The target was an ArsR family transcriptional regulator from Bacillota.

Target sequence: MEENFILEKKKFIENYNLARPIMTILGDEVRQEILLTLIETGGTGGIRVGEIQKRSHVSRSAVSHHLKILLNAGIINMRREGTKNYYYIDFDDSTVKPVILFWQQVEPMLKRCIKERESRG

Starting minibinder sequence: SKEAIEIAEDFYKFLNFLVDIYILKLRKAAKEKGNKGGEKIIDAIEKVLRKIVKQAVEDLKDYLIKLEEAEKKEEKQ

In silico complex, binder last:
Amino acid sequence: MEENFILEKKKFIENYNLARPIMTILGDEVRQEILLTLIETGGTGGIRVGEIQKRSHVSRSAVSHHLKILLNAGIINMRREGTKNYYYIDFDDSTVKPVILFWQQVEPMLKRCIKERESRG
Amino acid sequence: SKEAIEIAEDFYKFLNFLVDIYILKLRKAAKEKGNKGGEKIIDAIEKVLRKIVKQAVEDLKDYLIKLEEAEKKEEKQ
């Protein structure tokens, strides 16, 4: 019974640690702003750093830095036309799988919390 | 504890970002349909979702604190 709590916590932390790298990348305010801009304005062709920067409150060099982080993480991709780079959202399911697995662990716990509140009225 | 707070903060940032994406897509779809159904309905949906996220994060934090307390009690024995 008591060992159940230790084991339960251990499993929870293990799953969290697997999800943590991608959650950290997606948790940054500037990177979130960039991703939202790509979702809102980017088509299948992508958008350039200058267009991203116009909708941003940070410098062009900061935008470029964050785009490299998102590229390296496999969350976005880039295509080149001459000297012009166009960025767009593109990721494999494997990139987000650890976050999905973490959510699957959390969901039953949240459902129990909701049921407990409803039964107490 | 520090660990429960850190996990809860990460989860908060992640869930709020998902709400941001969902609301953005709803507003975009409403604009494409000529704004019928309106911003007020979307605002109400967002308010509900933000409240749900806040409650879920608090539930996760409380759950982790309970696990920490149970773990400490077992270690003292």
């Amino acid at each position: 019974m008591e060992e159940n709590f230790i084991l339960e916590k251990k499993k929870f932390i293990e799953n969290y640690n697997l999800a943590r790298p991608i959650m950290t990348i997606l948790g940054d305010e500037v990177r979130q702003e960039i991703l939202l801009t790509l979702i809102e304005t980017g088509g299948t062709g992508g958008i350039r750093v200058g267009e991203i920067q116009k909708r941003s409150h940070v410098s062009r060099s900061a935008v470029s830095h964050h785009l490299k982080i998102l590229l390296n993480a496999g969350i976005i991709n880039m295509r080149r036309e001459g000297t012009k780079n166009y960025y767009y959202i593109d990721f494999d399911d494997s990139t987000v799988k650890p976050v999905i697995l973490f959510w699957q662990q959390v969901e039953p716990m949240l459902k129990r919390c909701i049921k407990e509140r409803e039964s107490r009225g | 504890s520090k660990e429960a707070i850190e996990i809860a903060e990460d989860f908060y940032k992640f869930l709020n970002f998902l709400v941001d994406i969902y609301i953005l897509k709803l507003r975009k779809a409403a604009k494409e349909k000529g704004n019928k159904g309106g911003e007020k309905i979307i605002d109400a949906i967002e308010k509900v979702l933000r409240k749900i996220v806040k409650q879920a994060v608090e539930d996760l934090k409380d759950y982790l604190i309970k696990l920490e307390e149970a773990e400490k009690k077992e270690e003292k024995q």

All structures described here were modeled, and the effects on binding are estimates drawn from them that have not been tested by experiment.

The first step combined E6R and E74D. Binder Glu6, in helix 1, only grazed target Tyr16, while Glu74, in helix 2, lay against target Ile6 and the like-charged Glu2. The result was a large predicted loss, and the starting design remained the parent sequence. Arg6 sat near target Arg20, and the shorter Asp74 lost Ile6 while staying close to Glu2. Packing also thinned elsewhere, including at target Leu36 and Phe12. Both new residues faced a charge of their own sign, so either could have been responsible.

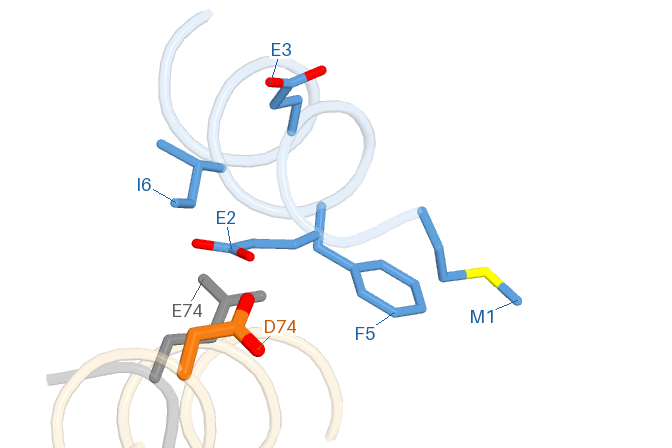
The E74D swap beside target Glu2, Phe5 and Ile6, with the old side chain in gray, the new one in orange and target residues in blue. Throughout, dashed lines are the polar contacts of just the one model drawn; only those that persist from model to model count as bonds in the text.

Step 2 introduced A56E in helix 2, where the binder's alanine rested on target Leu110. This variant underperformed in silico by a wide margin. Glu56 made only glancing contact with target Trp103 and Leu110, and its neighbors shifted, with binder Gln55 leaving target Arg117 and Asp59 leaving Cys113. A longer, charged side chain was probably hard to accommodate on this hydrophobic surface.

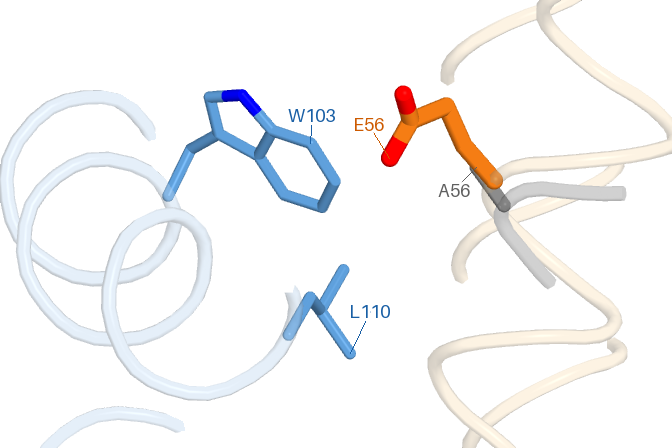
The A56E swap with target Trp103 and Leu110.

In step 3, L24F replaced a helix 1 leucine that nestled against target Leu36, Ile39 and Glu40. The swap was expected to hurt severely, and the model could no longer place the binder reliably. Since phenylalanine is also hydrophobic, the likely difficulty was shape: a broad, rigid ring may not fit where the branched leucine did.

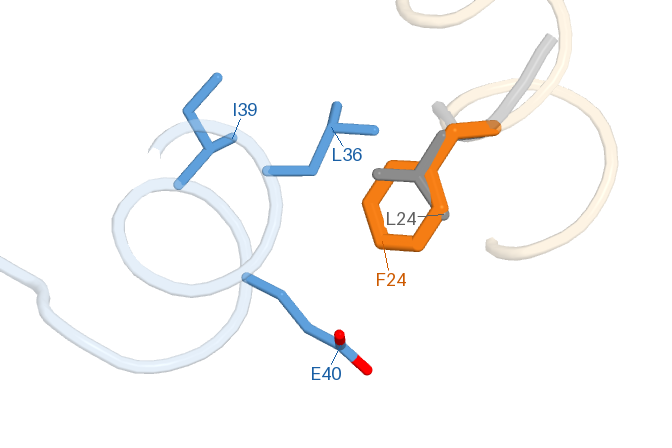
The L24F swap with target Leu36, Ile39 and Glu40.

Step 4 made the swap K13N in helix 1, where the binder's lysine lay across target Gly27. The variant ranked lower than the parent sequence. Asn13 lost that contact and merely brushed target Gln32, and binder Tyr63 came away from target Phe12. Glycine leaves the target backbone exposed, and asparagine was perhaps too short to cover it as the lysine had.

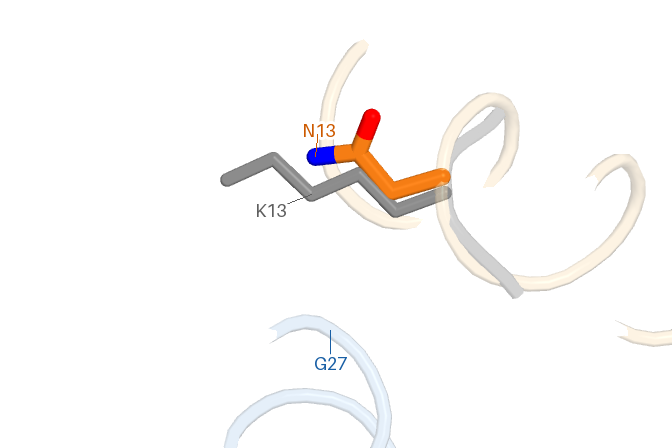
The K13N swap with target Gly27.

Step 5 paired I7S with L60T. Binder Ile7, in helix 1, leaned on target Tyr16, and Leu60, in helix 2, met target Phe12 and Met109. Together the swaps were predicted to diminish binding sharply, and no dependable model of the complex emerged. Each put a smaller, hydroxyl-bearing residue in place of a hydrophobic one, which plausibly weakened both helices' hold on the target's aromatic rings. Their separate costs could not be resolved.

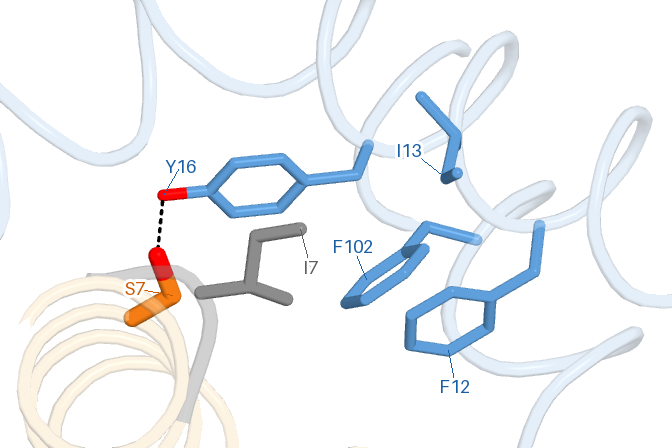
The I7S swap with target Phe12, Ile13, Tyr16 and Phe102.

K13R and F17V, both in helix 1, came next. Binder Lys13 covered target Gly27, and one turn along, Phe17 spread over target Gln32, Leu35 and Leu36. The pair ranked far lower, with the binder's position left uncertain. Arginine retained the positive charge and a long chain, whereas valine gave up much of the ring's surface. That made F17V the more natural suspect, although it was not tested alone.

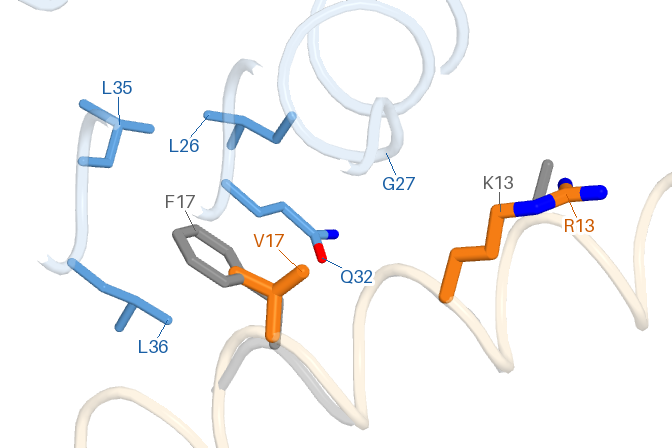
The F17V and K13R swaps laid onto the pose of the parent sequence, with target Leu26, Gly27, Gln32, Leu35 and Leu36.

Step 7 joined two helix 2 swaps, L67M and E74V. Binder Leu67 contacted target Glu8 and Lys9, and Glu74 lay against target Ile6, close to the acidic Glu2. The combination gave a predicted gain and became the parent sequence. Met67 kept the leucine's partners and also reached target Met109, while Val74 stayed on Ile6 without bringing a negative charge to Glu2. Binder Tyr63 gained a hydrogen bond to target Arg112 and Ala70 met Glu2, although Leu60 lost Met109 and Tyr63 lost Phe12. The methionine's flexible reach and the relief of repulsion, which the earlier Asp74 had not offered, may each have contributed.

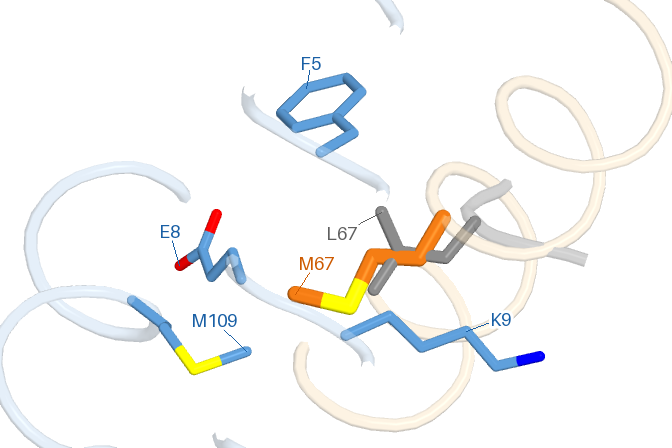
The L67M swap with target Phe5, Glu8, Lys9 and Met109.

Step 8 tested L64F with A70D, again in helix 2. Binder Leu64 sat against target Phe12, and Ala70 against target Glu2 and Phe5. A large predicted loss followed, and the binder could not be docked with any certainty. The new ring may have crowded Phe12, or the aspartate may have been unwelcome between an acidic residue and an aromatic one.

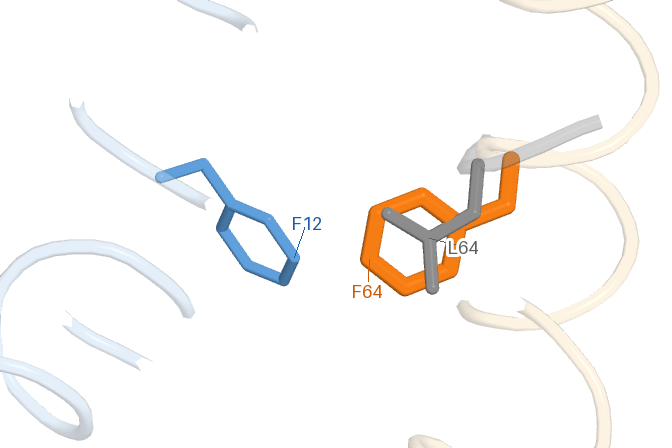
The L64F swap with target Phe12.

In step 9, K13M and K28Y replaced two helix 1 lysines. Binder Lys13 lay over target Gly27, and Lys28 donated a hydrogen bond to the backbone of target Glu40. The variant fell far below the parent sequence in silico and yielded no trustworthy arrangement of the two chains. Tyrosine would struggle to reproduce the bond made by a flexible, charged amine. Methionine preserved much of the length at position 13 but not the charge, so that swap could also have mattered.

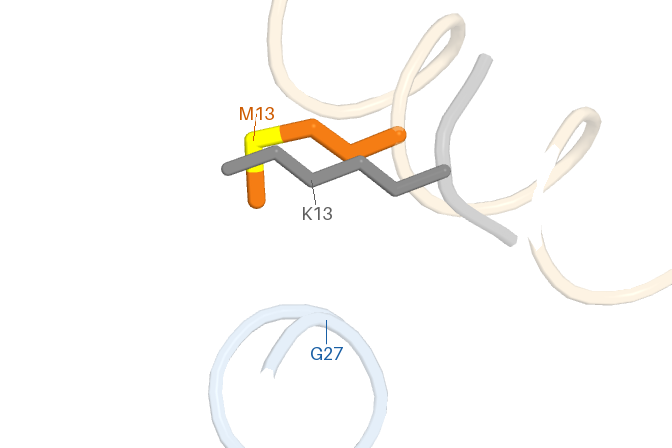
The K13M swap with target Gly27.

Step 10 brought together D10E and E71K. Binder Asp10, in helix 1, touched target Tyr16 and hydrogen-bonded to it, while Glu71, in helix 2, contacted target Ile6 and formed a salt bridge with Lys9. These swaps were expected to hurt badly, and the modeled complex was too uncertain to interpret. Reversing the charge at position 71 would have turned attraction to Lys9 into repulsion, a plausible cause, though a cost from the longer acid at position 10 could not be excluded.

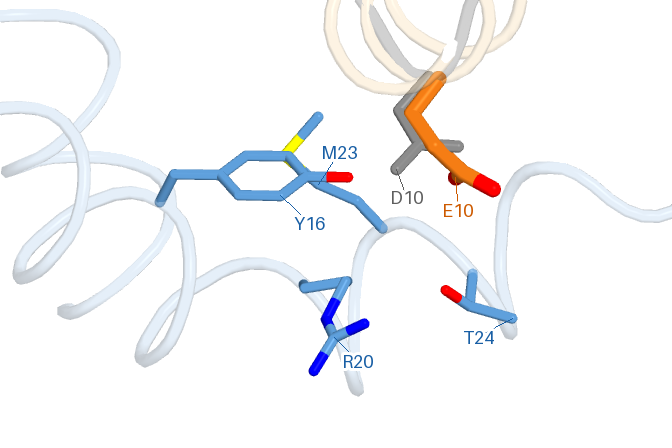
The D10E swap with target Tyr16, Arg20, Met23 and Thr24.

Step 11 was E3K alone, near the start of helix 1, where the binder's glutamate only skimmed target Lys9 and Ile13. The swap was predicted to diminish binding greatly. Lys3 settled against target Tyr16, which brought it close to Arg20. Binder Lys66 also ended up near target Arg120, and Met67 lost target Met109. Repulsion between positive charges probably outweighed the added packing.

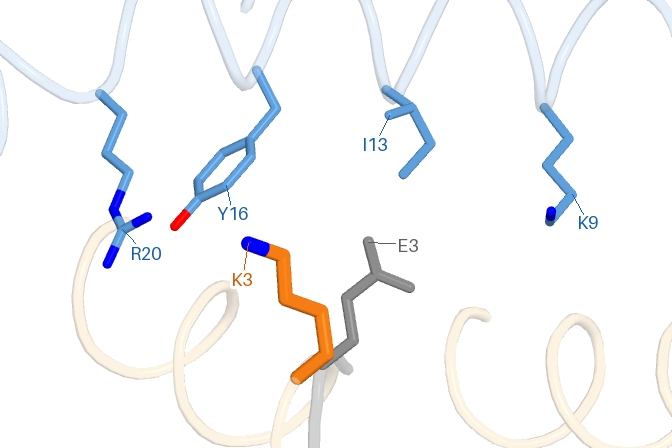
The E3K swap with target Lys9, Ile13, Tyr16 and Arg20.

Step 12 combined Y63R and L64A in helix 2. Binder Tyr63 contacted target Phe5, Glu8, Met109 and Cys113 and hydrogen-bonded to Glu8 and Arg112, while Leu64 rested on target Phe12. The variant ranked far lower, and its placement on the target was unreliable. Arginine would have brought a positive charge to a partly hydrophobic patch beside Arg112, and alanine would have left Phe12 less covered. Either could account for the result.

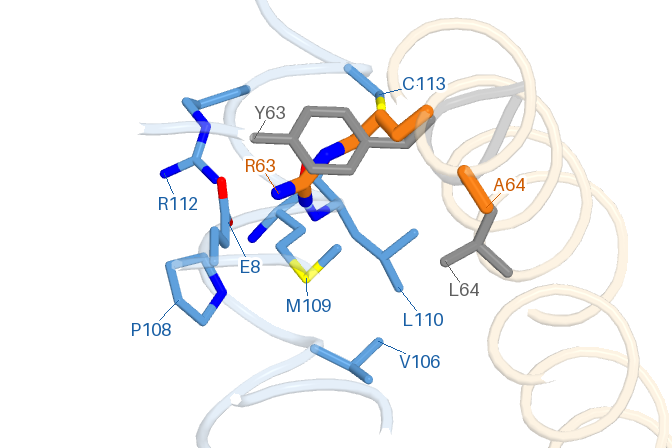
The Y63R and L64A swaps laid onto the pose of the parent sequence, with target Glu8, Met109, Leu110, Arg112 and Cys113.

In step 13, D10L replaced the helix 1 aspartate that touched target Tyr16 and hydrogen-bonded to it. The variant outperformed the parent sequence in silico and took its place. Leu10 gave up the hydrogen bond but stayed against Tyr16 and extended to target Met23. Binder Lys13 gained a backbone hydrogen bond with target Gln32, while Phe11 lost contact with target Leu110. Because this swap came alone, it gave good grounds to infer that the surface between Tyr16 and Met23 favored hydrophobic cover over an acidic group.

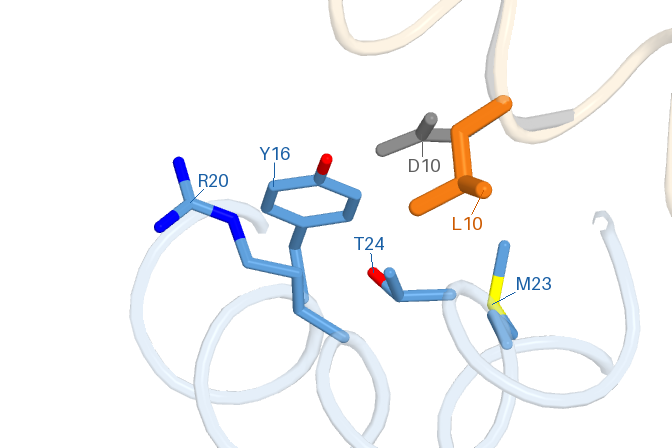
The D10L swap with target Tyr16, Arg20, Met23 and Thr24.

Step 14 exchanged two aromatic residues through F14V and Y63I. Binder Phe14, in helix 1, contacted target Met23, Leu26 and Val99. Tyr63, in helix 2, touched target Phe5, Glu8, Met109 and Cys113, with a hydrogen bond to Glu8. The pair was predicted to boost binding, and both swaps entered the parent sequence. Val14 retained only Met23, Ile63 kept Met109 and Cys113, and binder Leu10 now reached target Thr24 as well. The contacts, which were mostly lost, did not explain the gain. Smaller hydrophobic side chains may have let the helices seat more comfortably, but neither swap could be credited individually.

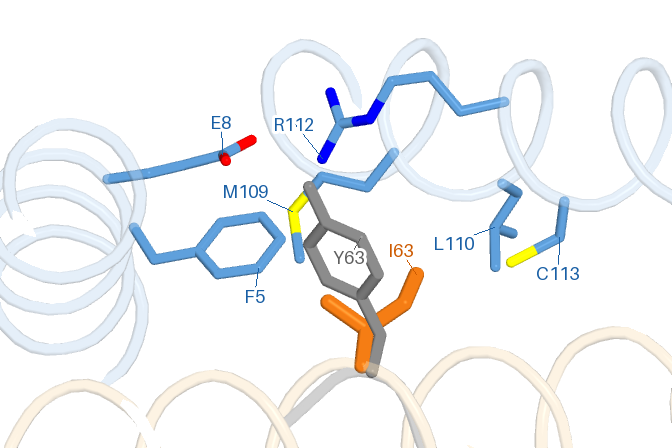
The Y63I swap with target Phe5, Glu8, Met109, Arg112 and Cys113.

Step 15 applied E3Q to the helix 1 glutamate that lightly touched target Lys9 and Ile13. The ranking was essentially unchanged, and the swap was not kept. Gln3 made the same faint contacts. Set beside E3K, this suggested that the negative charge was dispensable and that the earlier penalty arose from introducing lysine.

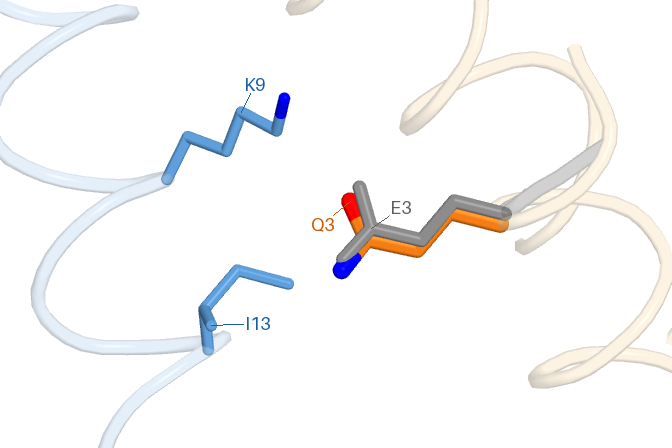
The E3Q swap with target Lys9 and Ile13.

Step 16 made the swap E58Q at a helix 2 position with no lasting contact with the target. It was expected neither to help nor to hurt, and the parent sequence stood. Gln58 likewise stayed clear of the target, so removing the charge presumably had little to act on.

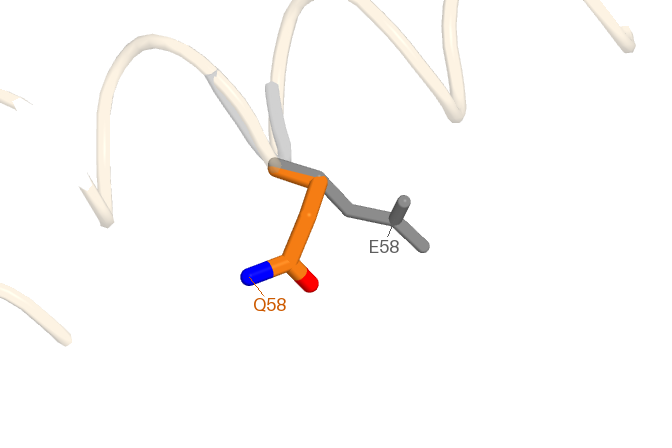
The E58Q swap, with no target residue near enough to be drawn.

G38A and V74A, both in helix 2, formed step 17. Binder Gly38 had no stable target partner, and Val74 lay against target Ile6. The variant ranked about level with the parent sequence and was not carried forward. Ala38 remained away from the interface, and Ala74 only grazed Ile6. Unless the two effects canceled, close packing at position 74 counted for little, which suggested that any benefit from E74V had come from removing the acid.

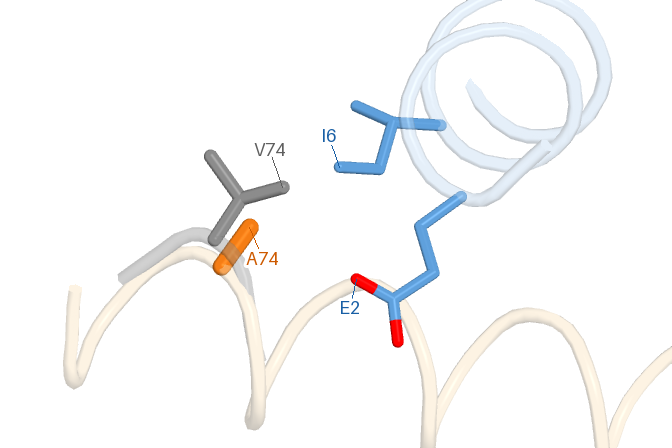
The V74A swap with target Glu2 and Ile6.

Step 18 paired D59Q with A70L in helix 2. Binder Asp59 touched target Cys113 and formed a salt bridge with Arg117, and Ala70 contacted target Glu2 and Phe5. The outcome was a predicted loss, and both swaps were dropped. Gln59 made only marginal contact with target Leu110, Ile114 and Arg117, and binder Gln55 also slipped off Arg117. Leu70 had the same partners as the alanine. The broken salt bridge was the likelier cause, though the extra bulk at position 70 may have played a part.

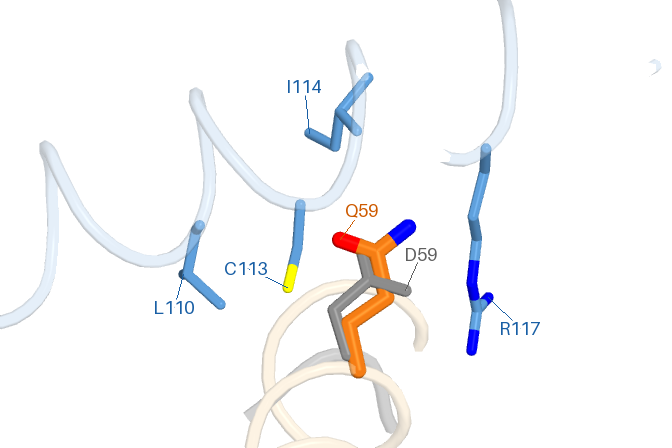
The D59Q swap with target Leu110, Cys113, Ile114 and Arg117.

Step 19 combined L60T and E68D in helix 2. Binder Leu60 rested on target Phe12, and Glu68 was at the edge of contact with target Lys9. The variant underperformed in silico, leaving the parent sequence in place. Thr60 still touched Phe12, Asp68 formed a salt bridge with Lys9, and binder Ile63 gained target Leu110, but Gln55 lost target Arg117. Both variants carrying L60T had ranked lower, which hinted that threonine was too small or polar for this site, although it always came with another swap.

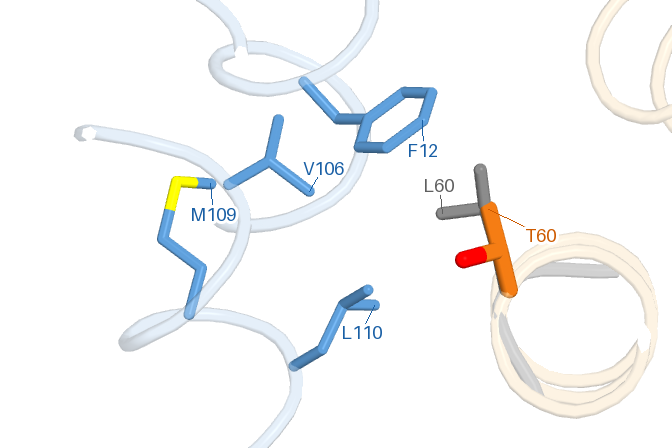
The L60T swap with target Phe12, Val106, Met109 and Leu110.

The best design overall was the one reached in step 14, carrying D10L, F14V, Y63I, L67M and E74V. It ranked far higher than the starting design, and its interface was modeled with confidence.

Final minibinder sequence: SKEAIEIAELFYKVLNFLVDIYILKLRKAAKEKGNKGGEKIIDAIEKVLRKIVKQAVEDLKDILIKMEEAEKKVEKQ

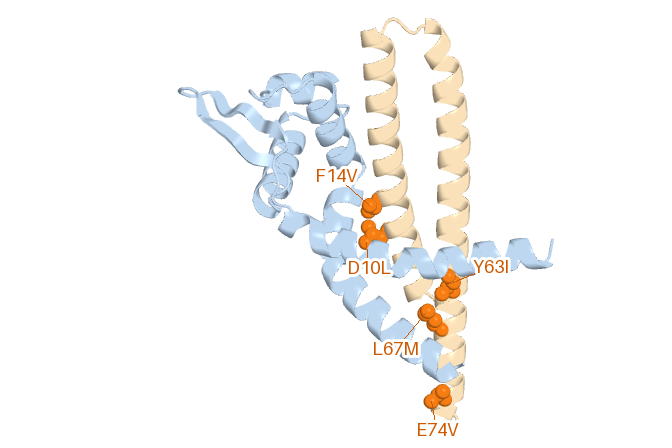
The final complex, with the target in pale blue, the binder in pale orange and the side chains that differ from the starting design as orange spheres.

Taken together, the predictions favored a largely hydrophobic face on both binder helices, with side chains matched to the space available. In helix 1, binder Ile7, Leu10 and Val14 covered the target surface formed by Phe12, Tyr16, Met23 and Thr24, and leucine was preferred to aspartate at position 10. Binder Phe11, which was never varied, met target Phe102, Trp103 and Val106, while Phe17, Ile21 and Leu24 covered the patch around target Leu35, Leu36 and Ile39. In helix 2, the favored arrangement put binder Leu60 and Leu64 on target Phe12, Ile63 on Met109 and Cys113, and Met67 along Phe5, Glu8 and Lys9, with alanine at position 56 and a small, uncharged residue at position 74.

Around this core, the predictions favored keeping binder Lys13 over target Gly27, Lys28 bonded to the target backbone at Ile39 and Glu40, and the acids Asp59 and Glu71 paired with target Arg117 and Lys9, although only position 13 was tested by a lone swap. The clearest things to avoid were an aromatic ring at binder position 24, a long acid at position 56 and a positive charge at position 3, near target Arg20. Paired swaps also argued, less directly, against acids near target Glu2, against arginine at position 6 or 63, and against shrinking the hydrophobic residues at positions 7, 17, 60 and 64.